Minibinder design against a Spirosomataceae putative antitoxin

The site posed a problem of mixed chemistry: hydrophobic side chains that needed covering lay among charged groups and loops that needed polar partners or water. It belonged to a putative toxin-antitoxin system antitoxin component (TIGR02293 family) from Spirosomataceae, possibly a single domain of that protein. All structures and binding outcomes here were computed, and none was measured.

Target sequence: MKQPIVLTRLQNPLDLIELSRKGLSRAAVDLVAKKLSLSDREMARILNISERTFHRYTPDTQLDTSSTERLLKLMLLYQHGEEVFANLEDFKPWMRQSMRIFGDKSALDLLDTVTGFEWVDNVLSRIEFGTYS

Starting binder, 92 residues: SVEEDSRALIRANIAMFMALMELELTQDEVHAAGGDQEKLAAAKRRAVEALDKLADVVADFRSRRPDTPLTPHSERLIKNVRDRAAEILTRQ

The predicted pose of the binder on its target:
């Protein structure tokens, strides 16, 4: 429990790639989902795993490279949002709010695609510069 | 506390900027509408809603943090929201 700098290291692209290829467990998904207040259905959609397959995983099941990368990107996105909002609990409702900028969907609804991850993060950056600059 | 003041100011500034982004989207829609009077009327209603939201954000901040002044950046956001809303509201 001594090394919270793991997320800082994940911002290095080579480390992110390497960890994605190593894989993370189904148990790691549950820890992230609990911290971020995401349901199994939401998490399965973000990881691009059918809900049926997701529920069949055991705690030791390793995610494939693509699903691991999505989990890591999700963690980084919420870290960015927490930094912008200065509070994770203020950021979580923003991710669920339906917005016209997101086509009357929530930011969370867009995270089933790489483009959606990038778009949401770009909006966070715009907010960051518009409120701090 | 200083941390509570900072978070309240950040929350207010984010809400102000979101109102500005909403108005920018609304203005883009008006430009694309090519004179459609129903879409212009809807845009004007959204501009009024954005100004009402801005007023609520400012009032809530002042109520919660009465001894903390808005910063020059916050004042600039307020001006930008008001100016953009005025551009939409005066359009014909």
């Amino acid at each position: 429990m001594k090394q919270p700098i793991v997320l800082t290291r994940l911002q290095n692209p080579l480390d992110l790639i390497e960890l994605s290829r190593k894989g993370l467990s189904r148990a790691a998904v549950d820890l992230v989902a609990k911290k971020l207040s995401l349901s199994d259905r939401e998490m399965a959609r973000i990881l691009n795993i059918s809900e049926r397959t997701f529920h069949r995983y055991t705690p030791d099941t390793q995610l494939d490279t693509s699903s691991t990368e999505r989990l890591l990107k999700l963690m980084l996105l919420y870290q960015h949002g927490e930094e912008v909002f200065a509070n994770l609990e203020d950021f979580k409702p923003w991710m669920r709010q339906s917005m016209r900028i997101f086509g009357d969907k929530s930011a969370l609804d867009l995270l089933d695609t790489v483009t959606g991850f990038e778009w949401v993060d770009n909006v966070l950056s715009r907010i960051e510069f518009g409120t701090y600059s | 506390s200083v941390e509570e003041d900072s978070r309240a100011l950040i929350r207010a500034n984010i809400a102000m900027f979101m109102a500005l982004m909403e108005l920018e989207l609304t203005q883009d829609e008006v430009h694309a509408a090519g004179g459609d009077q129903e879409k212009l009327a809807a845009a004007k209603r959204r501009a009024v809603e954005a100004l009402d939201k801005l007023a609520d954000v400012v009032a809530d901040f002042r109520s919660r943090r009465p001894d903390t002044p808005l910063t020059p950046h916050s004042e600039r956001l307020i001006k930008n929201v008001r100016d953009r809303a005025a551009e939409i509201l005066t359009r014909q």

In the starting model, the binder's first helix lay across target Val84, Phe85, Met99, Ile101 and Ile127, with ion pairs to target Asp90, Arg100 and Arg126. The second helix approached Arg100, and the third met the target's C-terminal tail. All mutations were in the binder. A script applied each trial's mutations to the incumbent, the leading design at that point, against which the variant was then compared.

Trial 1. p.Asn13Leu replaced a first-helix amide that only grazed target Thr131. With this mutation, the binder was expected to bind much less tightly. No reliable complex emerged, and the faint original contact did not explain so large a loss in the starting design.

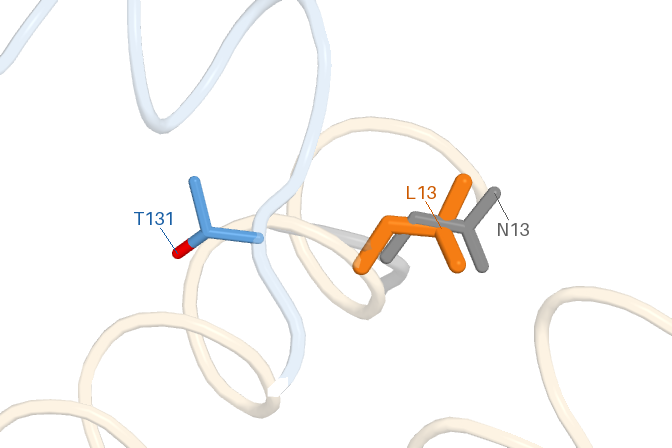
p.Asn13Leu beside target Thr131, with the old side chain gray, the new one orange and target residues blue. The close-ups each come from a single predicted structure, whose polar contacts are dashed; the text counts only contacts that most of the models share.

Trial 2. p.Met21Ala shortened a first-helix side chain that rested against target Ile101. Predicted binding went down sharply, and the variant could not be placed with confidence. Alanine probably lacked the reach to cover the surface that methionine had covered.

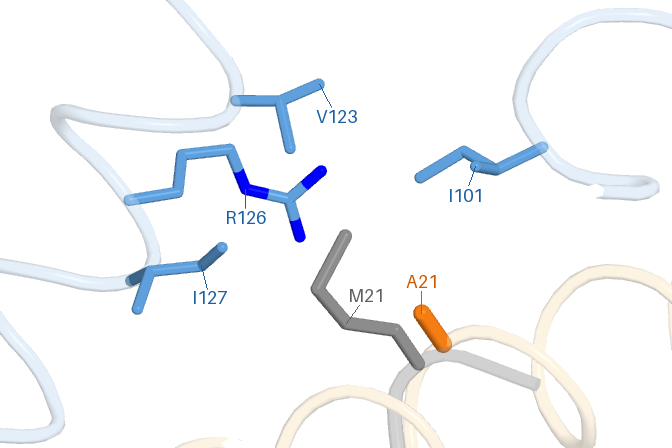
p.Met21Ala with target Ile101, Val123, Arg126 and Ile127.

Trial 3. p.Asn13Thr put a small, branched alcohol in place of the asparagine at the edge of target Thr131. With threonine present, the binder's modelled hold loosened. Its placement was uncertain, so the contacts offered no explanation.

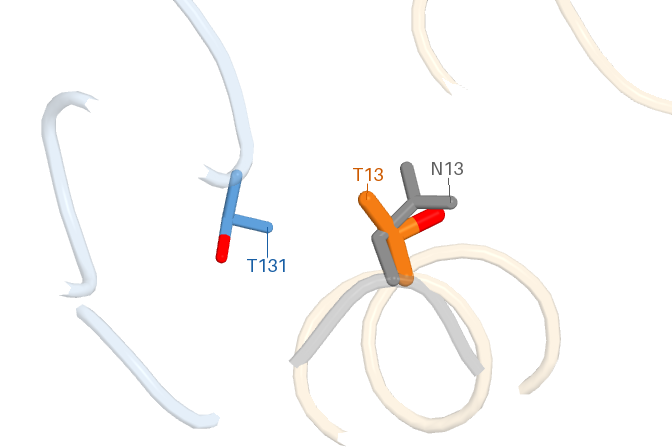
p.Asn13Thr beside target Thr131.

Trial 4. p.Glu22Pro removed a first-helix glutamate that lay against target Arg100 and formed a salt bridge with it. There was reason to expect much weaker binding. No dependable binding mode was found. Proline could not pair with the arginine and, lacking a backbone NH, may also have distorted the helix.

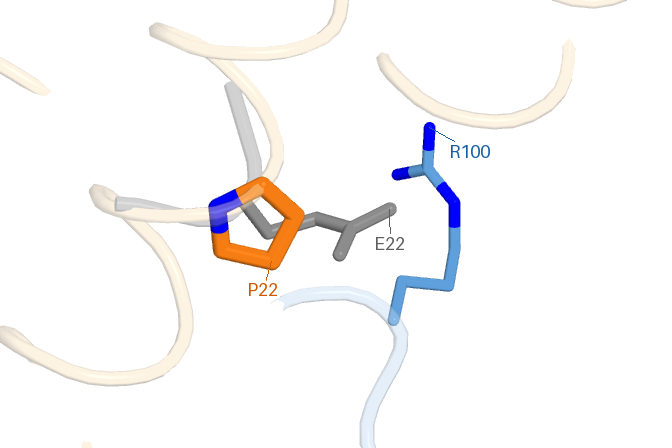
p.Glu22Pro near target Arg100, with the variant overlaid on the earlier pose.

Trial 5. p.Glu22Met/p.Leu77Gln changed the same partner of target Arg100, together with a third-helix leucine that brushed target Gly130. The computed verdict was greatly reduced binding, with no trustworthy complex. Losing the salt bridge and making the leucine site polar were both plausible costs, but their shares could not be separated.

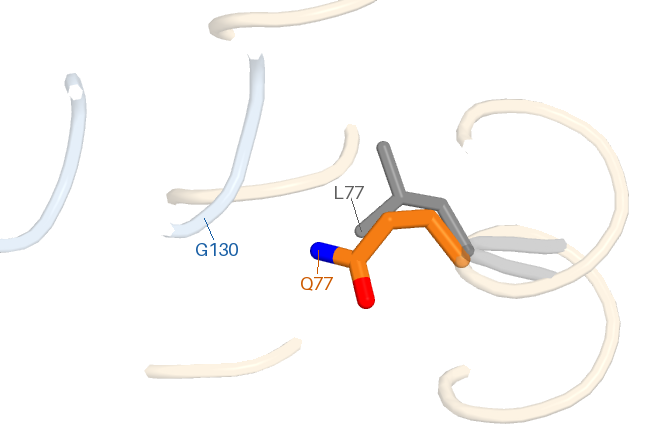
p.Leu77Gln near target Gly130, with the variant overlaid on the earlier pose.

Trial 6. p.Asp28Lys/p.Arg84Lys altered residues in the first and third helices, neither in lasting contact with the target. With this pair, the binder was expected to bind more tightly, and the variant became the incumbent. Neither lysine made a persistent contact either. An indirect effect of charge or helix conformation was possible, but neither mutation could be credited alone.

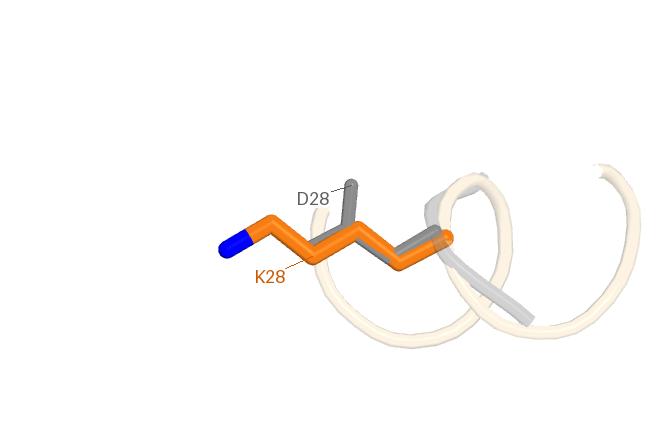
p.Asp28Lys, with no target residue near enough to draw.

Trial 7. p.Arg46Gln neutralized a second-helix arginine that pressed against target Arg100 despite their shared positive charge. Predicted binding went down. Gln46 hydrogen-bonded to Arg100, and binder Arg11 settled against target Asp90. However, binder Glu22 traded its salt bridge and packing with Arg100 for a backbone hydrogen bond. Those losses may have outweighed the relief from repulsion.

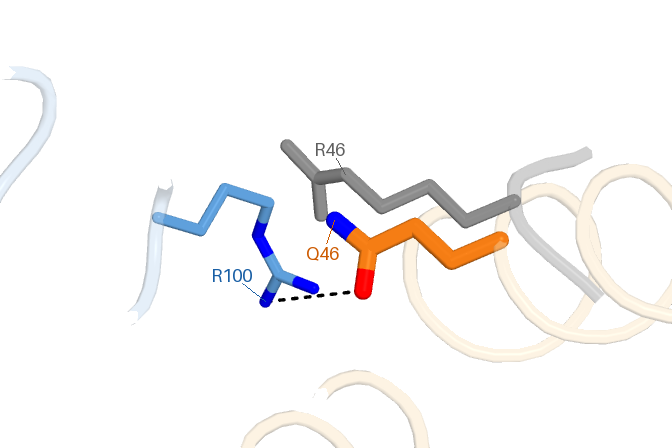
p.Arg46Gln beside target Arg100.

Trial 8. p.Met18Trp enlarged a residue in the middle of the first helix's binding face, where it touched target Ile127. With tryptophan present, the hold was predicted to loosen greatly. The model found no convincing placement. The rigid indole was probably too bulky for a space that suited flexible methionine.

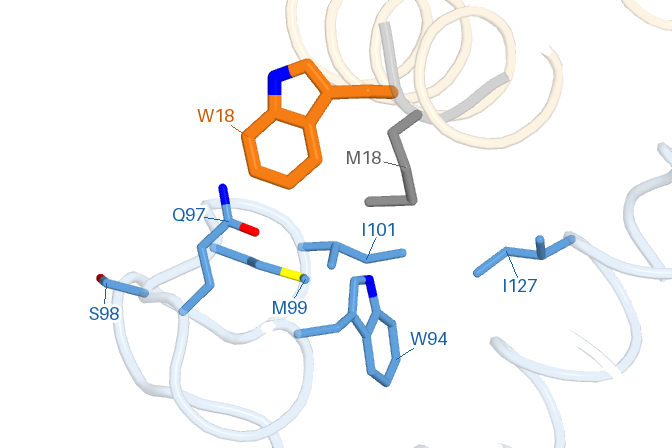
p.Met18Trp among target Trp94, Gln97, Ser98, Met99, Ile101 and Ile127.

Trial 9. p.Arg7Ile replaced an arginine early in the first helix that skimmed target loop residues Ala86 and Asn87. There was reason to expect far weaker binding. Ile7 kept the same light contacts, while binder Ile14 lost its packing against target Val84. A long, positive side chain may have suited this polar edge, near target Asp90, better than a hydrocarbon.

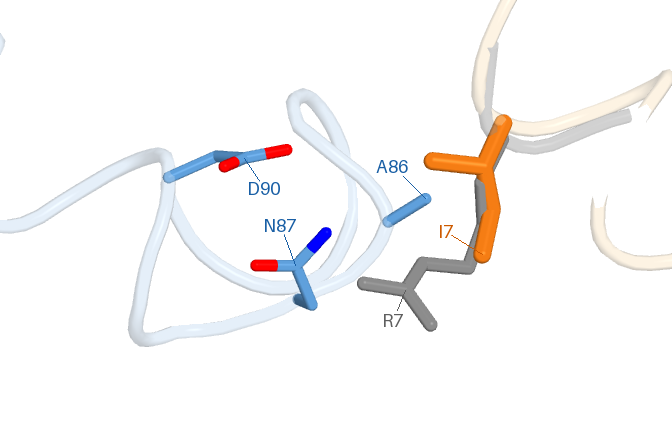
p.Arg7Ile with target Ala86, Asn87 and Asp90.

Trial 10. p.Arg46Glu reversed the charge of the binder arginine lying against target Arg100. The modelled verdict was severely reduced binding, and no credible complex formed. Binder Glu22 and Glu29 were already close to Arg100, so another carboxylate may have crowded negative charge while giving up arginine's broad contact surface.

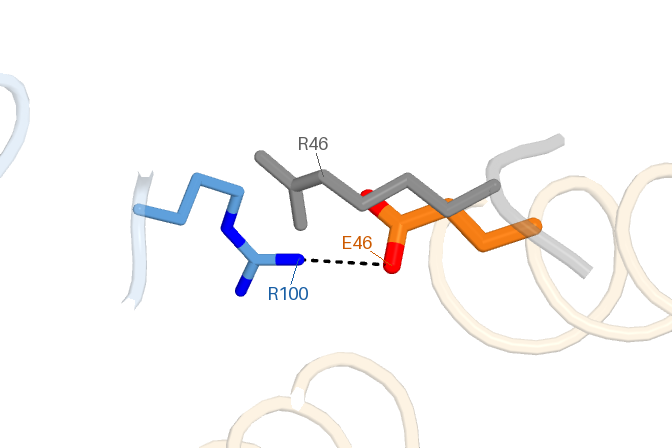
p.Arg46Glu beside target Arg100.

Trial 11. p.Leu25Glu/p.Leu77Ile changed a first-helix leucine lying against target Arg100 and Ile101, and the third-helix leucine at the margin of target Gly130. With both mutations, the binder was expected to bind less tightly. Glu25 kept contact with Ile101 but lost Arg100, while Ile77 still only brushed Gly130. The lost nonpolar contact was a plausible cause, though neither mutation was tested alone.

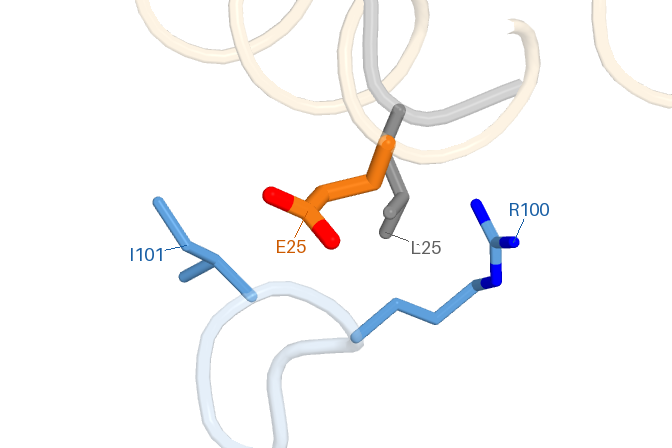
p.Leu25Glu with target Arg100 and Ile101.

Trial 12. p.Arg46Tyr put a neutral aromatic ring in place of the arginine abutting target Arg100. Predicted binding went up, and this variant became the incumbent. Tyr46 maintained the packing, and binder Arg11 gained close contact with target Asp90. The ring probably offered a broad surface for Arg100 without the repulsion between two cations.

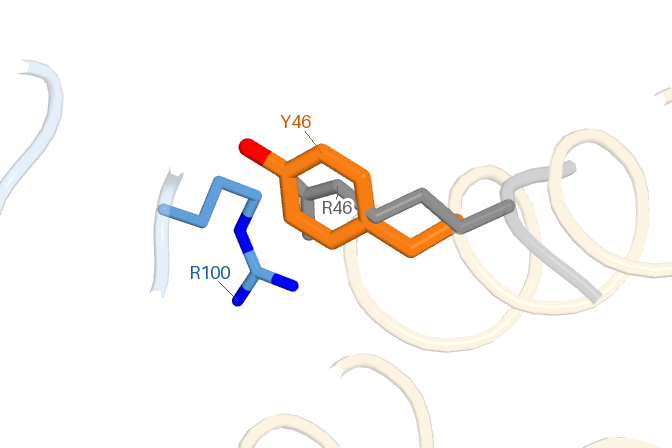
p.Arg46Tyr beside target Arg100.

Trial 13. p.Met21Ala was applied to the new incumbent, in which the methionine leaned on target Arg126. With alanine present, the modelled hold loosened drastically, and no reliable placement remained. As in trial 2, a long side chain seemed necessary to reach the target, whichever residue it met there.

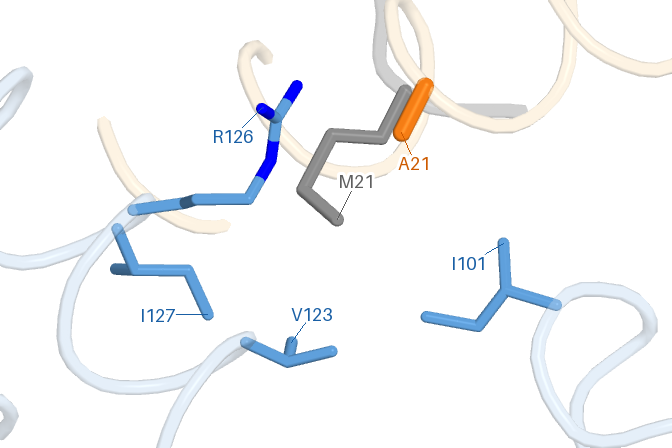
p.Met21Ala with target Ile101, Val123, Arg126 and Ile127.

Trial 14. p.Arg7Leu/p.Glu22Val replaced two charged first-helix residues, which by then made only glancing contacts: Arg7 with target Asn87, and Glu22 with target Arg100 and Ile101. There was reason to expect much weaker binding. The complex could not be modelled confidently. Both positions may have needed polar side chains, in keeping with earlier trials, but the loss could not be assigned to either.

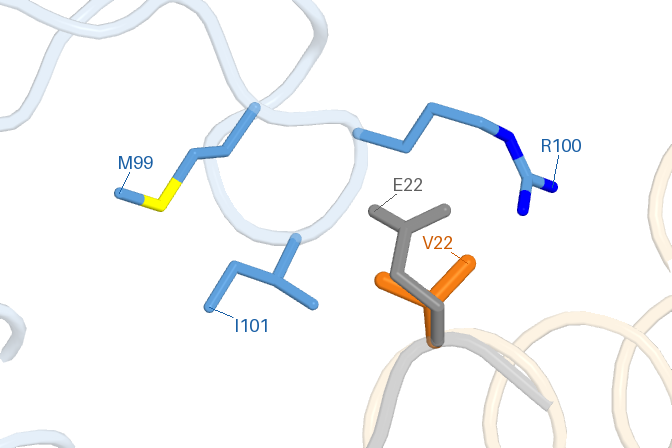
p.Glu22Val near target Met99, Arg100 and Ile101, with the variant overlaid on the earlier pose.

Trial 15. p.Glu29Trp/p.Tyr46Asp changed two partners of target Arg100, a salt-bridging glutamate in the first helix and the tyrosine lying against it. The computed verdict was strongly reduced binding. Asp46 formed a salt bridge to Arg100, but Trp29 made no stable contact, and binder Glu24 lost its salt bridge to target Arg126. The new ion pair apparently failed to repay the combined losses.

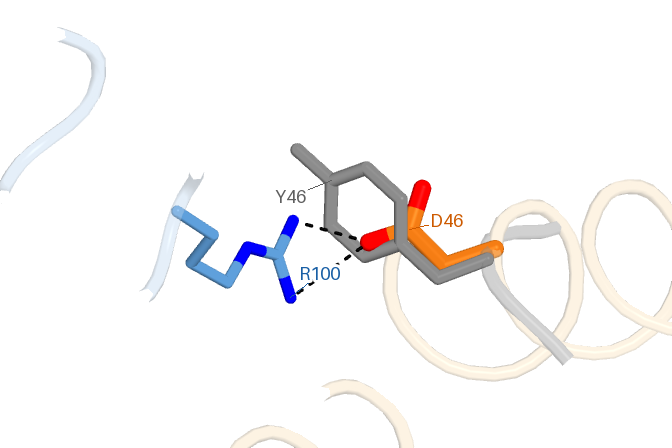
p.Tyr46Asp beside target Arg100.

Trial 16. p.Tyr46Lys exchanged the ring next to target Arg100 for a flexible, positive side chain. With lysine, the binder was expected to bind less tightly. Lys46 still lay against Arg100 but brought like charges together again, and binder Leu25 lost contact with target Ile101. This supported the inference that tyrosine had helped by combining bulk with neutrality.

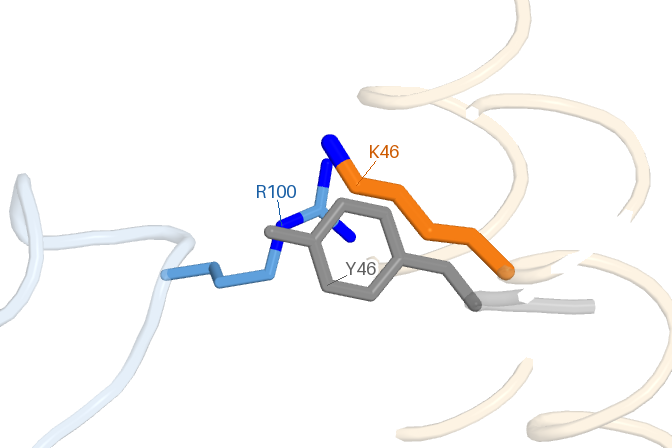
p.Tyr46Lys beside target Arg100.

Trial 17. p.Asn13Leu was applied to an incumbent in which the asparagine rested against target Thr131. Predicted binding went up substantially, and the variant became the incumbent. Leu13 itself had no lasting target contact, but the interface rearranged. Binder Met18 gained packing against target Trp94 and Val123, while binder Tyr46 left target Arg100. Binder His73 exchanged hydrogen bonds to the backbone of target Gly130 and Thr131 for one to the backbone of target Val84. Leucine probably acted indirectly, by changing how the helices sat. Given the opposite result in trial 1, the benefit appeared to depend on mutations acquired since.

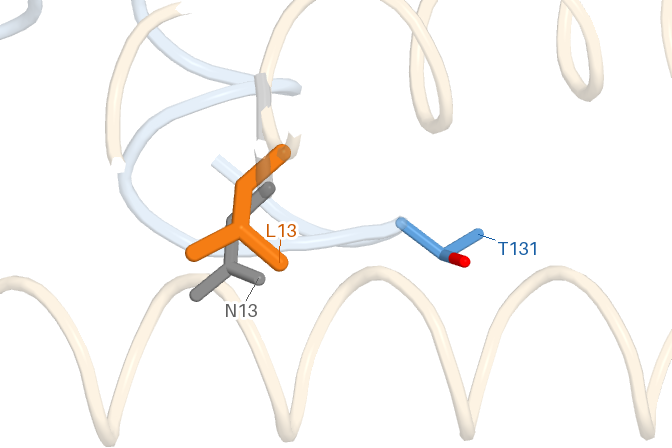
p.Asn13Leu beside target Thr131.

Trial 18. p.His73Ser shortened the third-helix residue that lay against target Val84 and hydrogen-bonded to its backbone. With serine present, the hold was predicted to loosen greatly. Ser73 made no steady contact. Binder Leu77 also lost its packing against target Ile127, binder Glu87 lost a hydrogen bond to target Thr131, and binder Lys84 no longer lay near the like charge of target Arg126. Histidine had probably anchored the third helix in a way that serine was too short to reproduce.

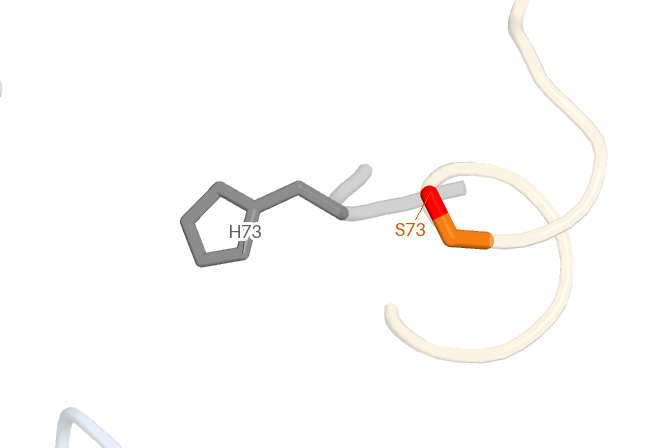
p.His73Ser, with the old binder overlaid on the new pose and no target residue near enough to draw.

The best design overall came from trial 17 and carried p.Asn13Leu/p.Asp28Lys/p.Arg46Tyr/p.Arg84Lys. It was predicted to bind far better than the starting design, and its interface was modelled with confidence.

Final binder: SVEEDSRALIRALIAMFMALMELELTQKEVHAAGGDQEKLAAAKRYAVEALDKLADVVADFRSRRPDTPLTPHSERLIKNVRDKAAEILTRQ

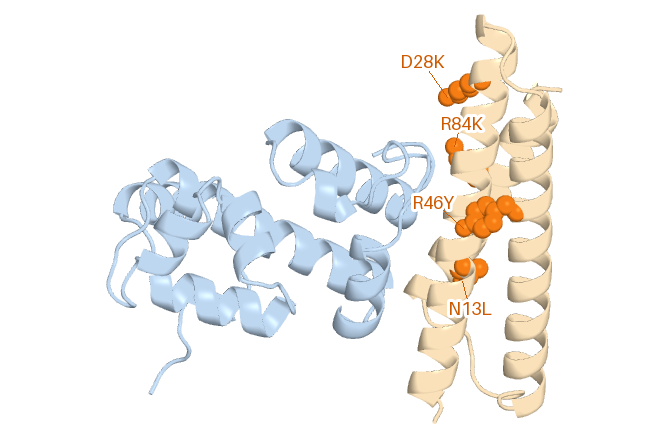
The final complex, with the target pale blue, the binder pale orange and side chains that differ from the start as orange spheres.

The predictions favored a hydrophobic first-helix face. Binder Ile10 and Ile14 covered target Phe85, with Ile14 also reaching Val84 and Ile127, and binder Phe17 lay across target Arg126, Ile127 and Gly130. These three were never varied. Binder Met18, set among target Trp94, Met99, Val123 and Ile127, and binder Met21, against target Arg126, appeared to need long, flexible side chains. Tryptophan at 18 and alanine at 21 were disfavored.

At the edges, the models favored polar partners. Binder Arg7 and Arg11 paired with target Asp90, while binder Glu22, Leu25, Thr26 and Glu29 surrounded target Arg100 with charge, packing and hydrogen bonds. On the third helix, His73 supplied both packing and a hydrogen bond at target Val84. Binder Leu77 covered target Ile127, and binder Arg76, Asn80 and Glu87 hydrogen-bonded to the target's C-terminal stretch.

The predictions argued against hydrophobic replacements at binder position 7, proline at 22 and a short side chain at 73. At 46, neutral aromatic tyrosine was preferred to glutamine and to either charge, although it no longer lay against Arg100 in the final model. Leu13 was favored only in the later background, so it and the lysines at 28 and 84 were best regarded as a set to keep with Tyr46.